# Reading the interface between a minibinder and a HicB family protein

Target, a HicB family protein from Eubacteriales: MKKGAYPIILEKTDDGYYVKIPDFGIGTQGETIVDAMEMARDAIGLMGIDLEDDGKQIPEPGSVKVEVEKNNILTLVDIDFLEYRRRVDNKAVKKNCTIPYWMSVEADKKGVNYSRLLQEAIASVLGINKEKC

Starting binder, 94 residues: SKELRSEIVSVMAKIKKISEKGGFSAEELKEIISDISDFKSRRGVDVVVYETRKKGRPPRYILRFSLDDEVFLLRLSKKGAEELKSALEEVESQ

Here is the predicted structure of the unmutated complex.
Amino acid sequence: MKKGAYPIILEKTDDGYYVKIPDFGIGTQGETIVDAMEMARDAIGLMGIDLEDDGKQIPEPGSVKVEVEKNNILTLVDIDFLEYRRRVDNKAVKKNCTIPYWMSVEADKKGVNYSRLLQEAIASVLGINKEKC
Amino acid sequence: SKELRSEIVSVMAKIKKISEKGGFSAEELKEIISDISDFKSRRGVDVVVYETRKKGRPPRYILRFSLDDEVFLLRLSKKGAEELKSALEEVESQ
Repeated sequence: MKKGAYPIILEKTDDGYYVKIPDFGIGTQGETIVDAMEMARDAIGLMGIDLEDDGKQIPEPGSVKVEVEKNNILTLVDIDFLEYRRRVDNKAVKKNCTIPYWMSVEADKKGVNYSRLLQEAIASVLGINKEKC
Repeated sequence: SKELRSEIVSVMAKIKKISEKGGFSAEELKEIISDISDFKSRRGVDVVVYETRKKGRPPRYILRFSLDDEVFLLRLSKKGAEELKSALEEVESQ
């Protein structure tokens, strides 16, 4: 499974929110509702790719019956496990390339970061939105 | 219990903030270890720091609290995880 929308339960605490993620049998915390949702998405992504790498199936959304206590919040967090895996599997590799000599000289004078420029150009070609640079 | 759960969340939030600033001071580690030791003295509580290392991908560092059947996860920085893990191991070996 590459995408899912998983139910999570938020319980208000003195310092923020306790988060339950029933399908994975885990919890986490967040300072705000948004932070709690982000922390839950990260925990789900982490657990999902680890299960997949161990040859196990990722739990389907709603695989565990959920009862929400009064005053708790039930919401959904979406996750794209392929996208999550790409983001966390960001191992740098060397790629040999050449550029015109005059270009190398001028780039070096300006302190150009070749690796950063290459990554930005490749991201553009692939249609991937990089976070603010 | 609900009270113990709230206490775990509070300690996790503290650890999260300190880990994000790039590491623990000696005083912060002492306080955190004291809090964790209090939890481990209670029935059904366990605390582990571990890393996920698979297929050559960069490792990630996880703080895991276990309370009976409930598991709480928090991702840590590398430095924070190494410092906390070392401190926890030292206490357990005594």

In the starting model, the binder's third strand paired with a target strand at Gly27, while its first helix lay across target Tyr18 and Gln29. Its second and third strands also met a hydrophobic patch formed by target Ile26, Leu46 and Met47. A basic binder loop reached toward target Asp53 and Asp54.

All structures and effects described here were computed, and none was confirmed by experiment.

## The basic loop, first helix and paired strand

The first candidate, Lys54Arg, was predicted to leave binding essentially unchanged. This binder loop lysine had packed against target Asp53 and formed a salt bridge with Asp54. Arginine extended the bridging to target Asp50 and Asp53, but binder Arg57 lost its own bridge to Asp53. The neighbouring arginines may simply have traded partners, and the starting design remained the running best.

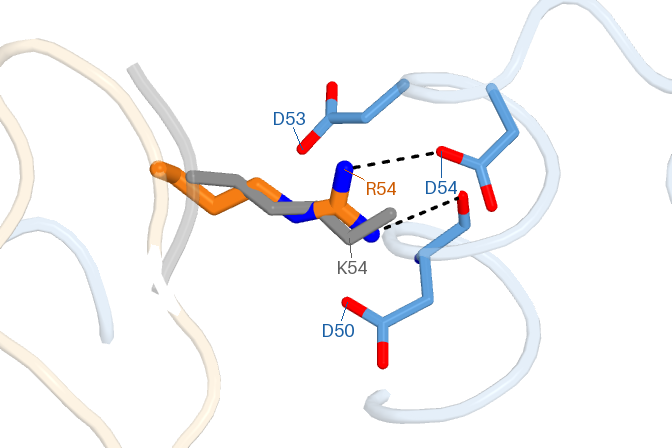
Lys54Arg beside target Asp50, Asp53 and Asp54, with the old side chain in gray, the new one in orange and target residues in blue. Here and below, any dashes link polar atoms that lie close in one sampled model; the text counts only contacts that most of the models share.

In the Val9Trp and Val71Gln variant, the binder's modelled hold on the target was weaker. Val9, on the first helix, had packed against target Tyr18 and Gln29, while Val71 had hydrogen-bonded through its backbone to target Gly27. No reliable pose emerged. Tryptophan may have been too large for the valine's space, although the substitutions were not separated, and both were dropped.

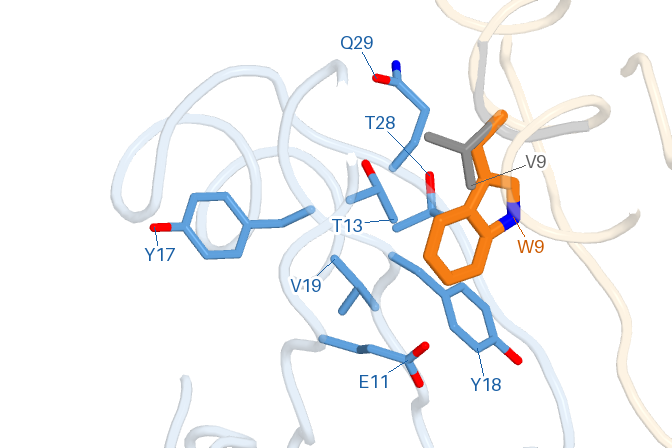
Val9Trp near target Tyr17, Tyr18 and Gln29, with the variant laid onto the earlier design's pose.

For predicted binding, Lys17Asn with Leu74Tyr was detrimental. Binder Lys17 had formed a salt bridge from the first helix to target Glu31, and Leu74, on the third strand, had only grazed target Gln29 and Met39. The complex could not be modelled with confidence, so the lost charge and the added ring both remained possible causes. Neither substitution was kept.

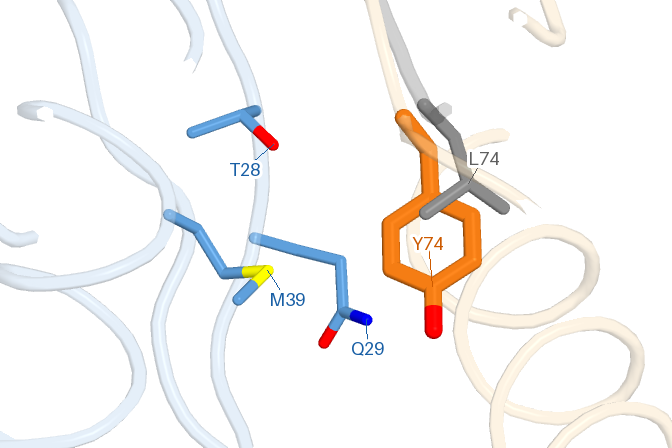
Leu74Tyr beside target Thr28, Gln29 and Met39.

With Arg5Tyr, the binder was expected to bind much as before. The first-helix arginine had bridged to target Glu11 and leaned on Tyr18, whereas tyrosine merely brushed Tyr18. Arginine had also sat near the positive charge of target Lys20, so relief of that repulsion may have offset the lost contacts. The running best retained Arg5.

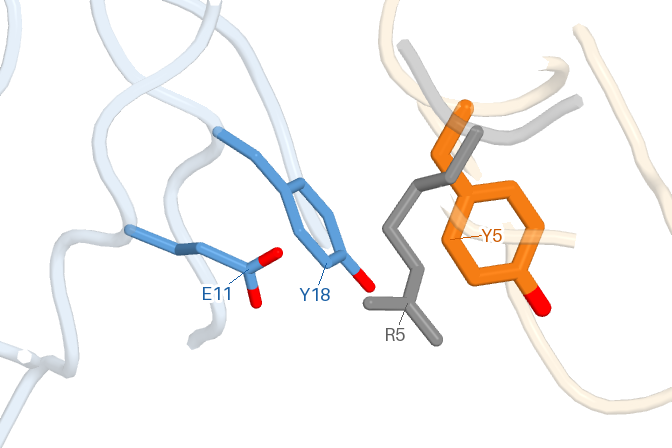
Arg5Tyr beside target Glu11 and Tyr18.

Val71Asp left computed binding about the same and was not adopted. Aspartate made the same backbone hydrogen bond to target Gly27 as valine had. This position appeared to contribute through its main chain, which cast further suspicion on tryptophan in the earlier Val9Trp and Val71Gln pair.

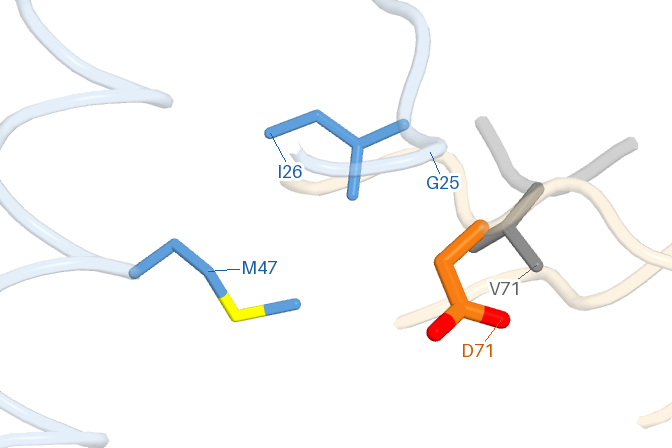
Val71Asp near target Gly25, Ile26 and Met47.

In the Lys17Phe variant, the predicted hold on the target hardly changed. The salt bridge to target Glu31 disappeared, and phenylalanine found no lasting partner. The bridge therefore seemed dispensable, making Leu74Tyr the likelier liability in the earlier pair with Lys17Asn. Binder Lys17 stayed.

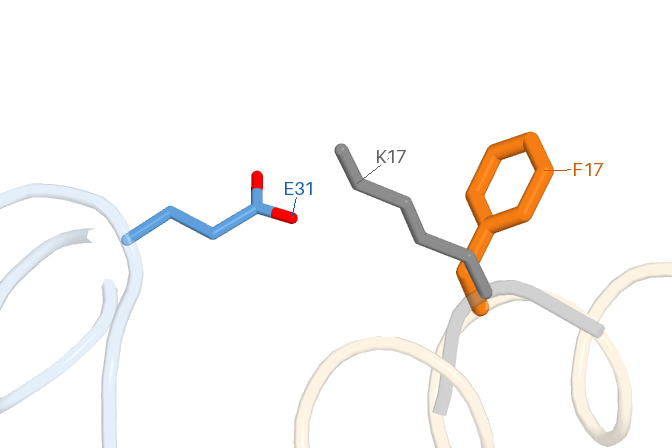
Lys17Phe beside target Glu31.

## The target's central helix and its surroundings

Lys16Thr with Arg75Asn was detrimental to modelled binding. Lys16, on the binder's first helix, had bridged to target Asp35 and packed on Met39, while Arg75, on the third strand, had bridged to target Asp42. Both replacements were shorter and uncharged, and the variant had no dependable pose. Lost reach or charge at either position could have been responsible, and the pair was discarded.

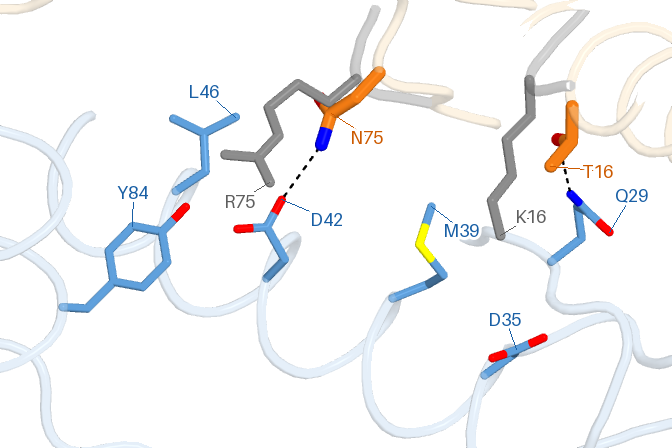
Lys16Thr and Arg75Asn among target Asp35, Met39, Asp42 and Leu46.

With Leu73Ile, the binder was predicted to bind more avidly. Leucine had packed against target Ile26 and Met47 while its backbone hydrogen-bonded to Gly27 and Thr28. Isoleucine preserved all of this and also reached target Ala43. Elsewhere, binder Arg60 gained a salt bridge to target Asp89, and binder Arg75 a hydrogen bond to target Tyr84. Branching near the backbone suits a strand and probably fitted this hydrophobic patch better. The candidate became the running best.

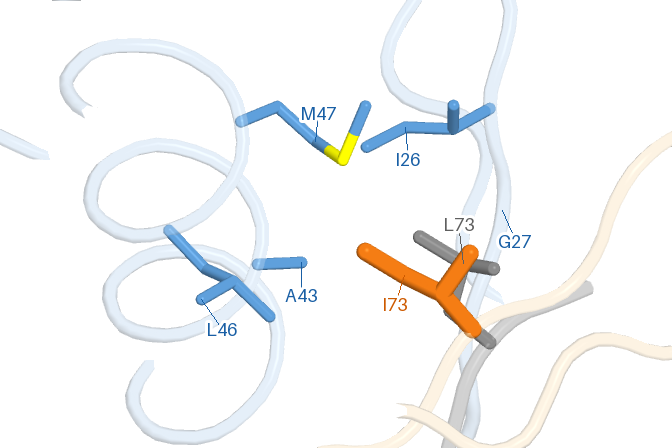
Leu73Ile among target Ile26, Gly27, Ala43, Leu46 and Met47.

Lys54Ala with Arg57Glu weakened predicted binding. These binder loop residues had formed salt bridges to target Asp54 and Asp53, respectively. The substitutions removed both positive charges and put a negative one near the aspartates, and no trustworthy pose resulted. An electrostatic mismatch was plausible, though neither change was tested alone. The running best stood.

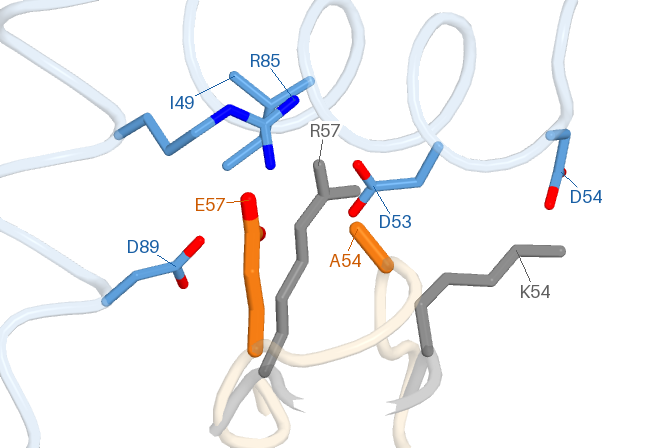
Arg57Glu and Lys54Ala near target Asp53, Asp54, Arg85 and Asp89, with the variant laid onto the earlier design's pose.

In the Lys16His and Leu74Met variant, the computed hold on the target was stronger. Histidine gave up the lysine's bridge to target Asp35 but still packed on Met39. Methionine also packed on target Met39, which leucine had scarcely reached. Closer cover of this hydrophobic side chain may have outweighed the lost bridge, with flexible methionine perhaps fitting where tyrosine had not. Both substitutions entered the running best, their separate contributions unknown.

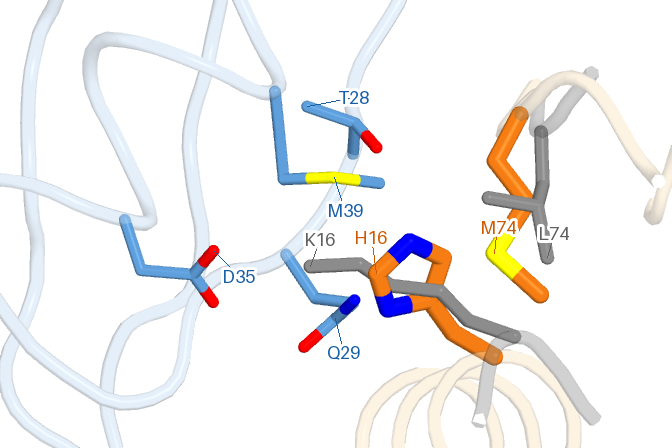
Lys16His and Leu74Met around target Thr28, Gln29, Asp35 and Met39.

## The target's strand and loop around Gly30

Ala13Asn with Ser77Glu was predicted to benefit binding. Alanine, on the binder's first helix, had made only slight contact with target Gln29. Asparagine hydrogen-bonded to the backbone of target Gly30 and packed on Gly30 and Glu31, while binder Val9 gained contact with target Tyr17. Binder loop position 77 had no steady partner before or after. The contacts pointed toward asparagine without isolating it, and both substitutions were carried forward.

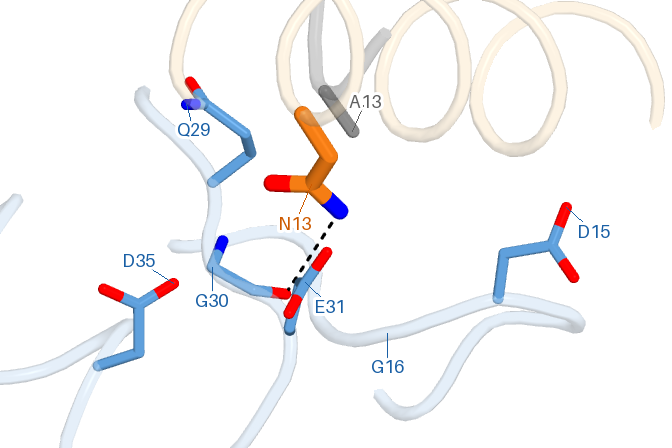
Ala13Asn beside target Gln29, Gly30 and Glu31.

With Asn13Gln, Phe72His and Arg75Phe, the binder was expected to bind far less avidly. The longer glutamine left target Gly30 and hydrogen-bonded to target Thr13 instead. Histidine, on the third strand, kept the phenylalanine's packing on target Tyr18 and added a hydrogen bond. Phe75 packed on target Asp42, Ala43 and Leu46 but could not reproduce the arginine's salt bridge to Asp42 or hydrogen bond to Tyr84. The pose shifted, and binder Val9 lost target Tyr17 and Gln29. The new contacts apparently failed to replace the old anchors, and all three substitutions were rejected.

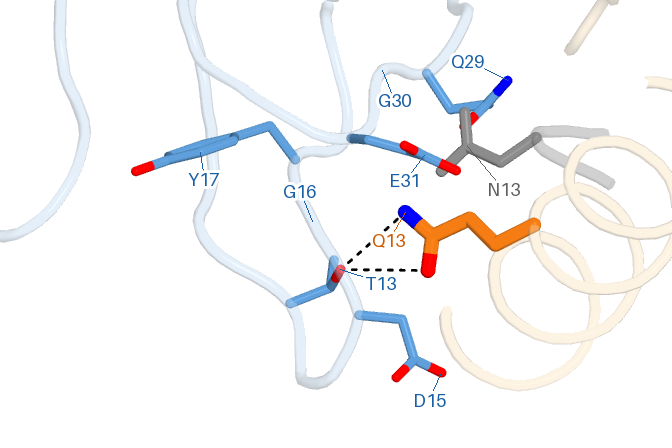
Asn13Gln among target Thr13, Asp15, Gln29, Gly30 and Glu31.

## The acidic patch and the edges of the site

Thr52Arg, Pro58Leu and Phe72Met together strengthened modelled binding. Threonine, on the binder's first strand, had hardly touched target Asp50, whereas arginine bridged to Asp50 and Asp54 and hydrogen-bonded to the Asp50 backbone. In the binder's loop, leucine kept the proline's packing on target Asp89 and Lys91 and added a backbone hydrogen bond to Asp89, possibly using the amide hydrogen that proline lacks. Methionine extended the packing at position 72 from target Tyr18 to Gly27 and Thr28. Binder Arg60 lost its bridge to target Asp89. Any of the substitutions could have contributed, and all joined the running best.

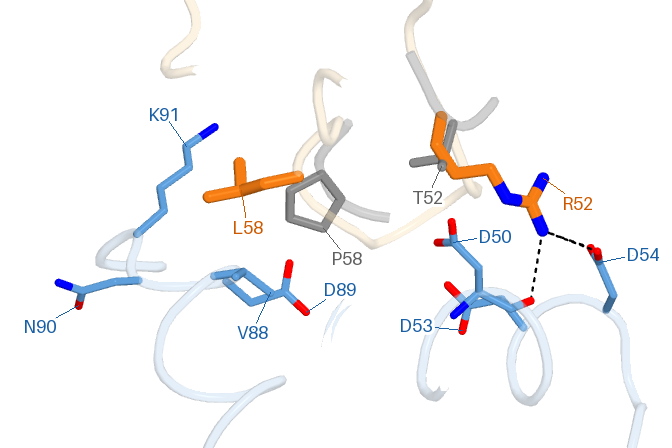
Pro58Leu and Thr52Arg with target Asp50, Asp54, Asp89 and Lys91.

In the Glu3Arg, Asp69Glu and Ser86Ala variant, the predicted hold was about the same. These positions, in the binder's first helix, a loop and the third helix, had made no steady target contacts. Afterwards, Arg3 only skimmed target Asp14, and binder Arg75 lost its packing on target Val88. The substitutions seemed too peripheral to matter and were not retained.

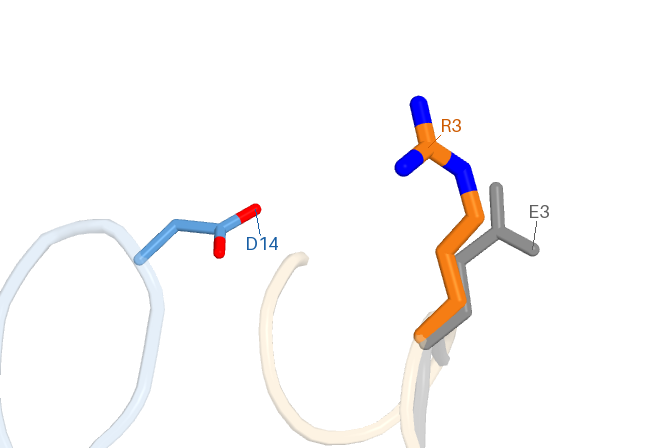
Glu3Arg near target Asp14.

For computed binding, Val9Phe with Ser10His was strongly detrimental. Phenylalanine still touched target Tyr18 and Gln29 but lost the valine's contact with Tyr17. Histidine lost the serine's hydrogen bond to target Asp15. Nearby, binder Ser6 let go of target Thr13 and Asp14, and binder Asn13 lost its bond to target Gly30. The larger side chains probably disturbed the seating of the first helix, consistent with the earlier Val9Trp pair. Both were dropped.

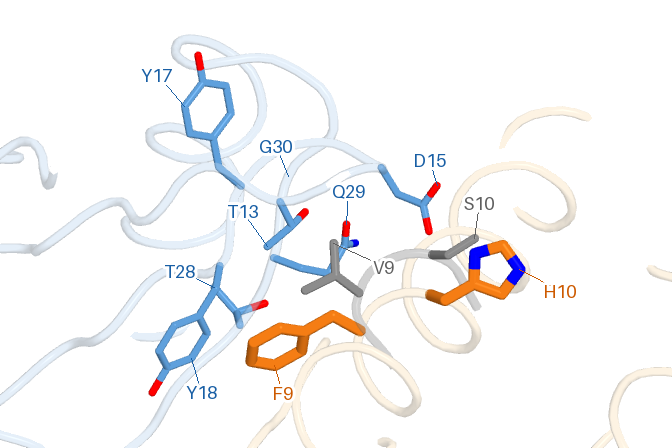
Val9Phe and Ser10His among target Asp15, Tyr17, Tyr18 and Gln29.

With Lys17Arg and Phe39Leu, the binder was predicted to bind about as before. Arginine preserved the salt bridge to target Glu31, though not the lysine's packing. Position 39, on the binder's second helix, had no stable target contact in either form. The result agreed with the earlier tolerance at binder position 17, and the running best was unchanged.

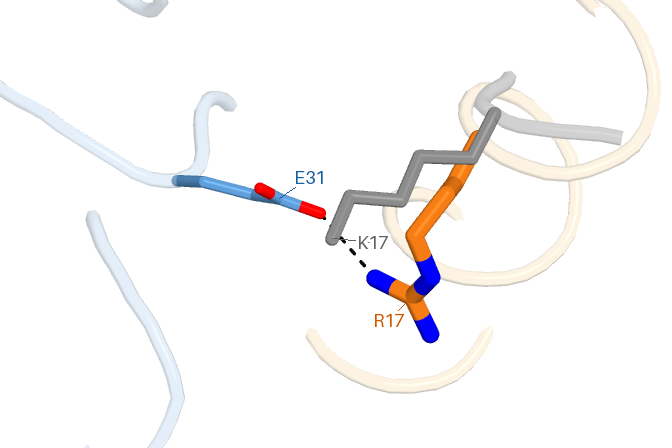
Lys17Arg beside target Glu31.

Glu3Arg alone left expected binding essentially unchanged. Neither side chain held a lasting contact with the target, suggesting that the charge at this end of the first helix mattered little. It was not kept.

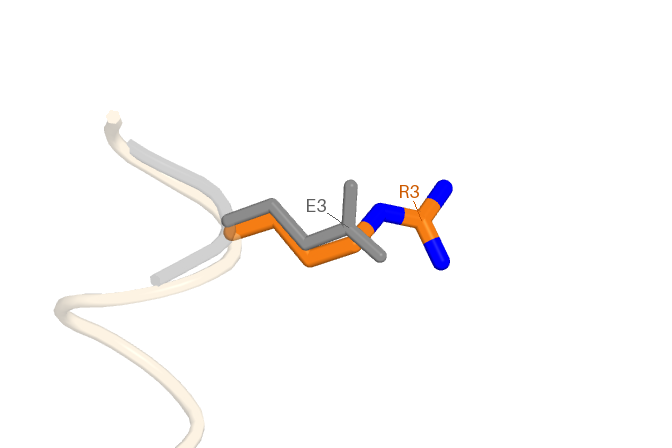
Glu3Arg, with no target residue close enough to be drawn.

## The assembled interface

The best design overall carried Ala13Asn, Lys16His, Thr52Arg, Pro58Leu, Phe72Met, Leu73Ile, Leu74Met and Ser77Glu. It was predicted to bind far better than the starting design, with a confidently modelled interface.

Final binder: SKELRSEIVSVMNKIHKISEKGGFSAEELKEIISDISDFKSRRGVDVVVYERRKKGRLPRYILRFSLDDEVMIMRLEKKGAEELKSALEEVESQ

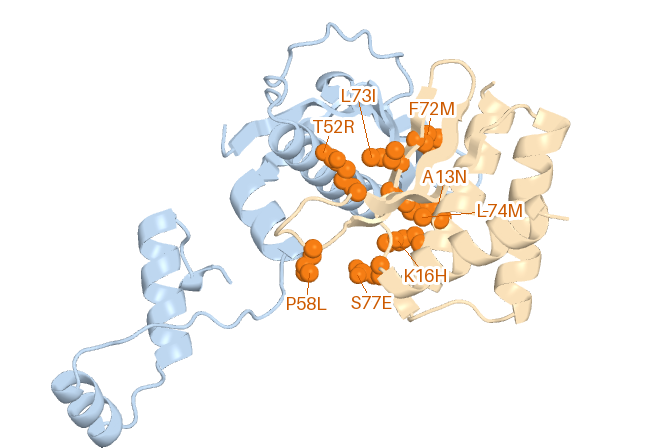
The final complex, with the target in pale blue, the binder in pale orange and side chains that differ from the start as orange spheres.

The predictions favored a binder strand paired with target Gly27 and Thr28 and flanked by well-fitted hydrophobic side chains. The clearest single preference was for isoleucine at binder position 73, against target Ile26, Ala43 and Met47. Methionines at binder positions 72 and 74 and histidine at 16, each introduced alongside other changes, covered target Tyr18 and Met39. On the binder's first helix, the favored pattern was compact Val9 against target Tyr17, Tyr18 and Gln29, small polar Ser10 at target Asp15, and Asn13 at the backbone of target Gly30.

Around target Asp50, Asp53 and Asp54, the models favored long basic side chains, supplied by binder Arg52, Lys54 and Arg60. Binder Arg57 and the backbone of Leu58 engaged target Asp89, and binder Arg75 linked target Asp42 and Tyr84. Binder positions 3, 5, 17 and 71 tolerated the substitutions tested there alone.

The changes to avoid came from combined substitutions and were therefore less certain individually. The predictions disfavored bulky rings at binder positions 9, 10 and 74, a longer amide at 13, the loss of Arg75, and the removal or reversal of positive charge at 54 and 57.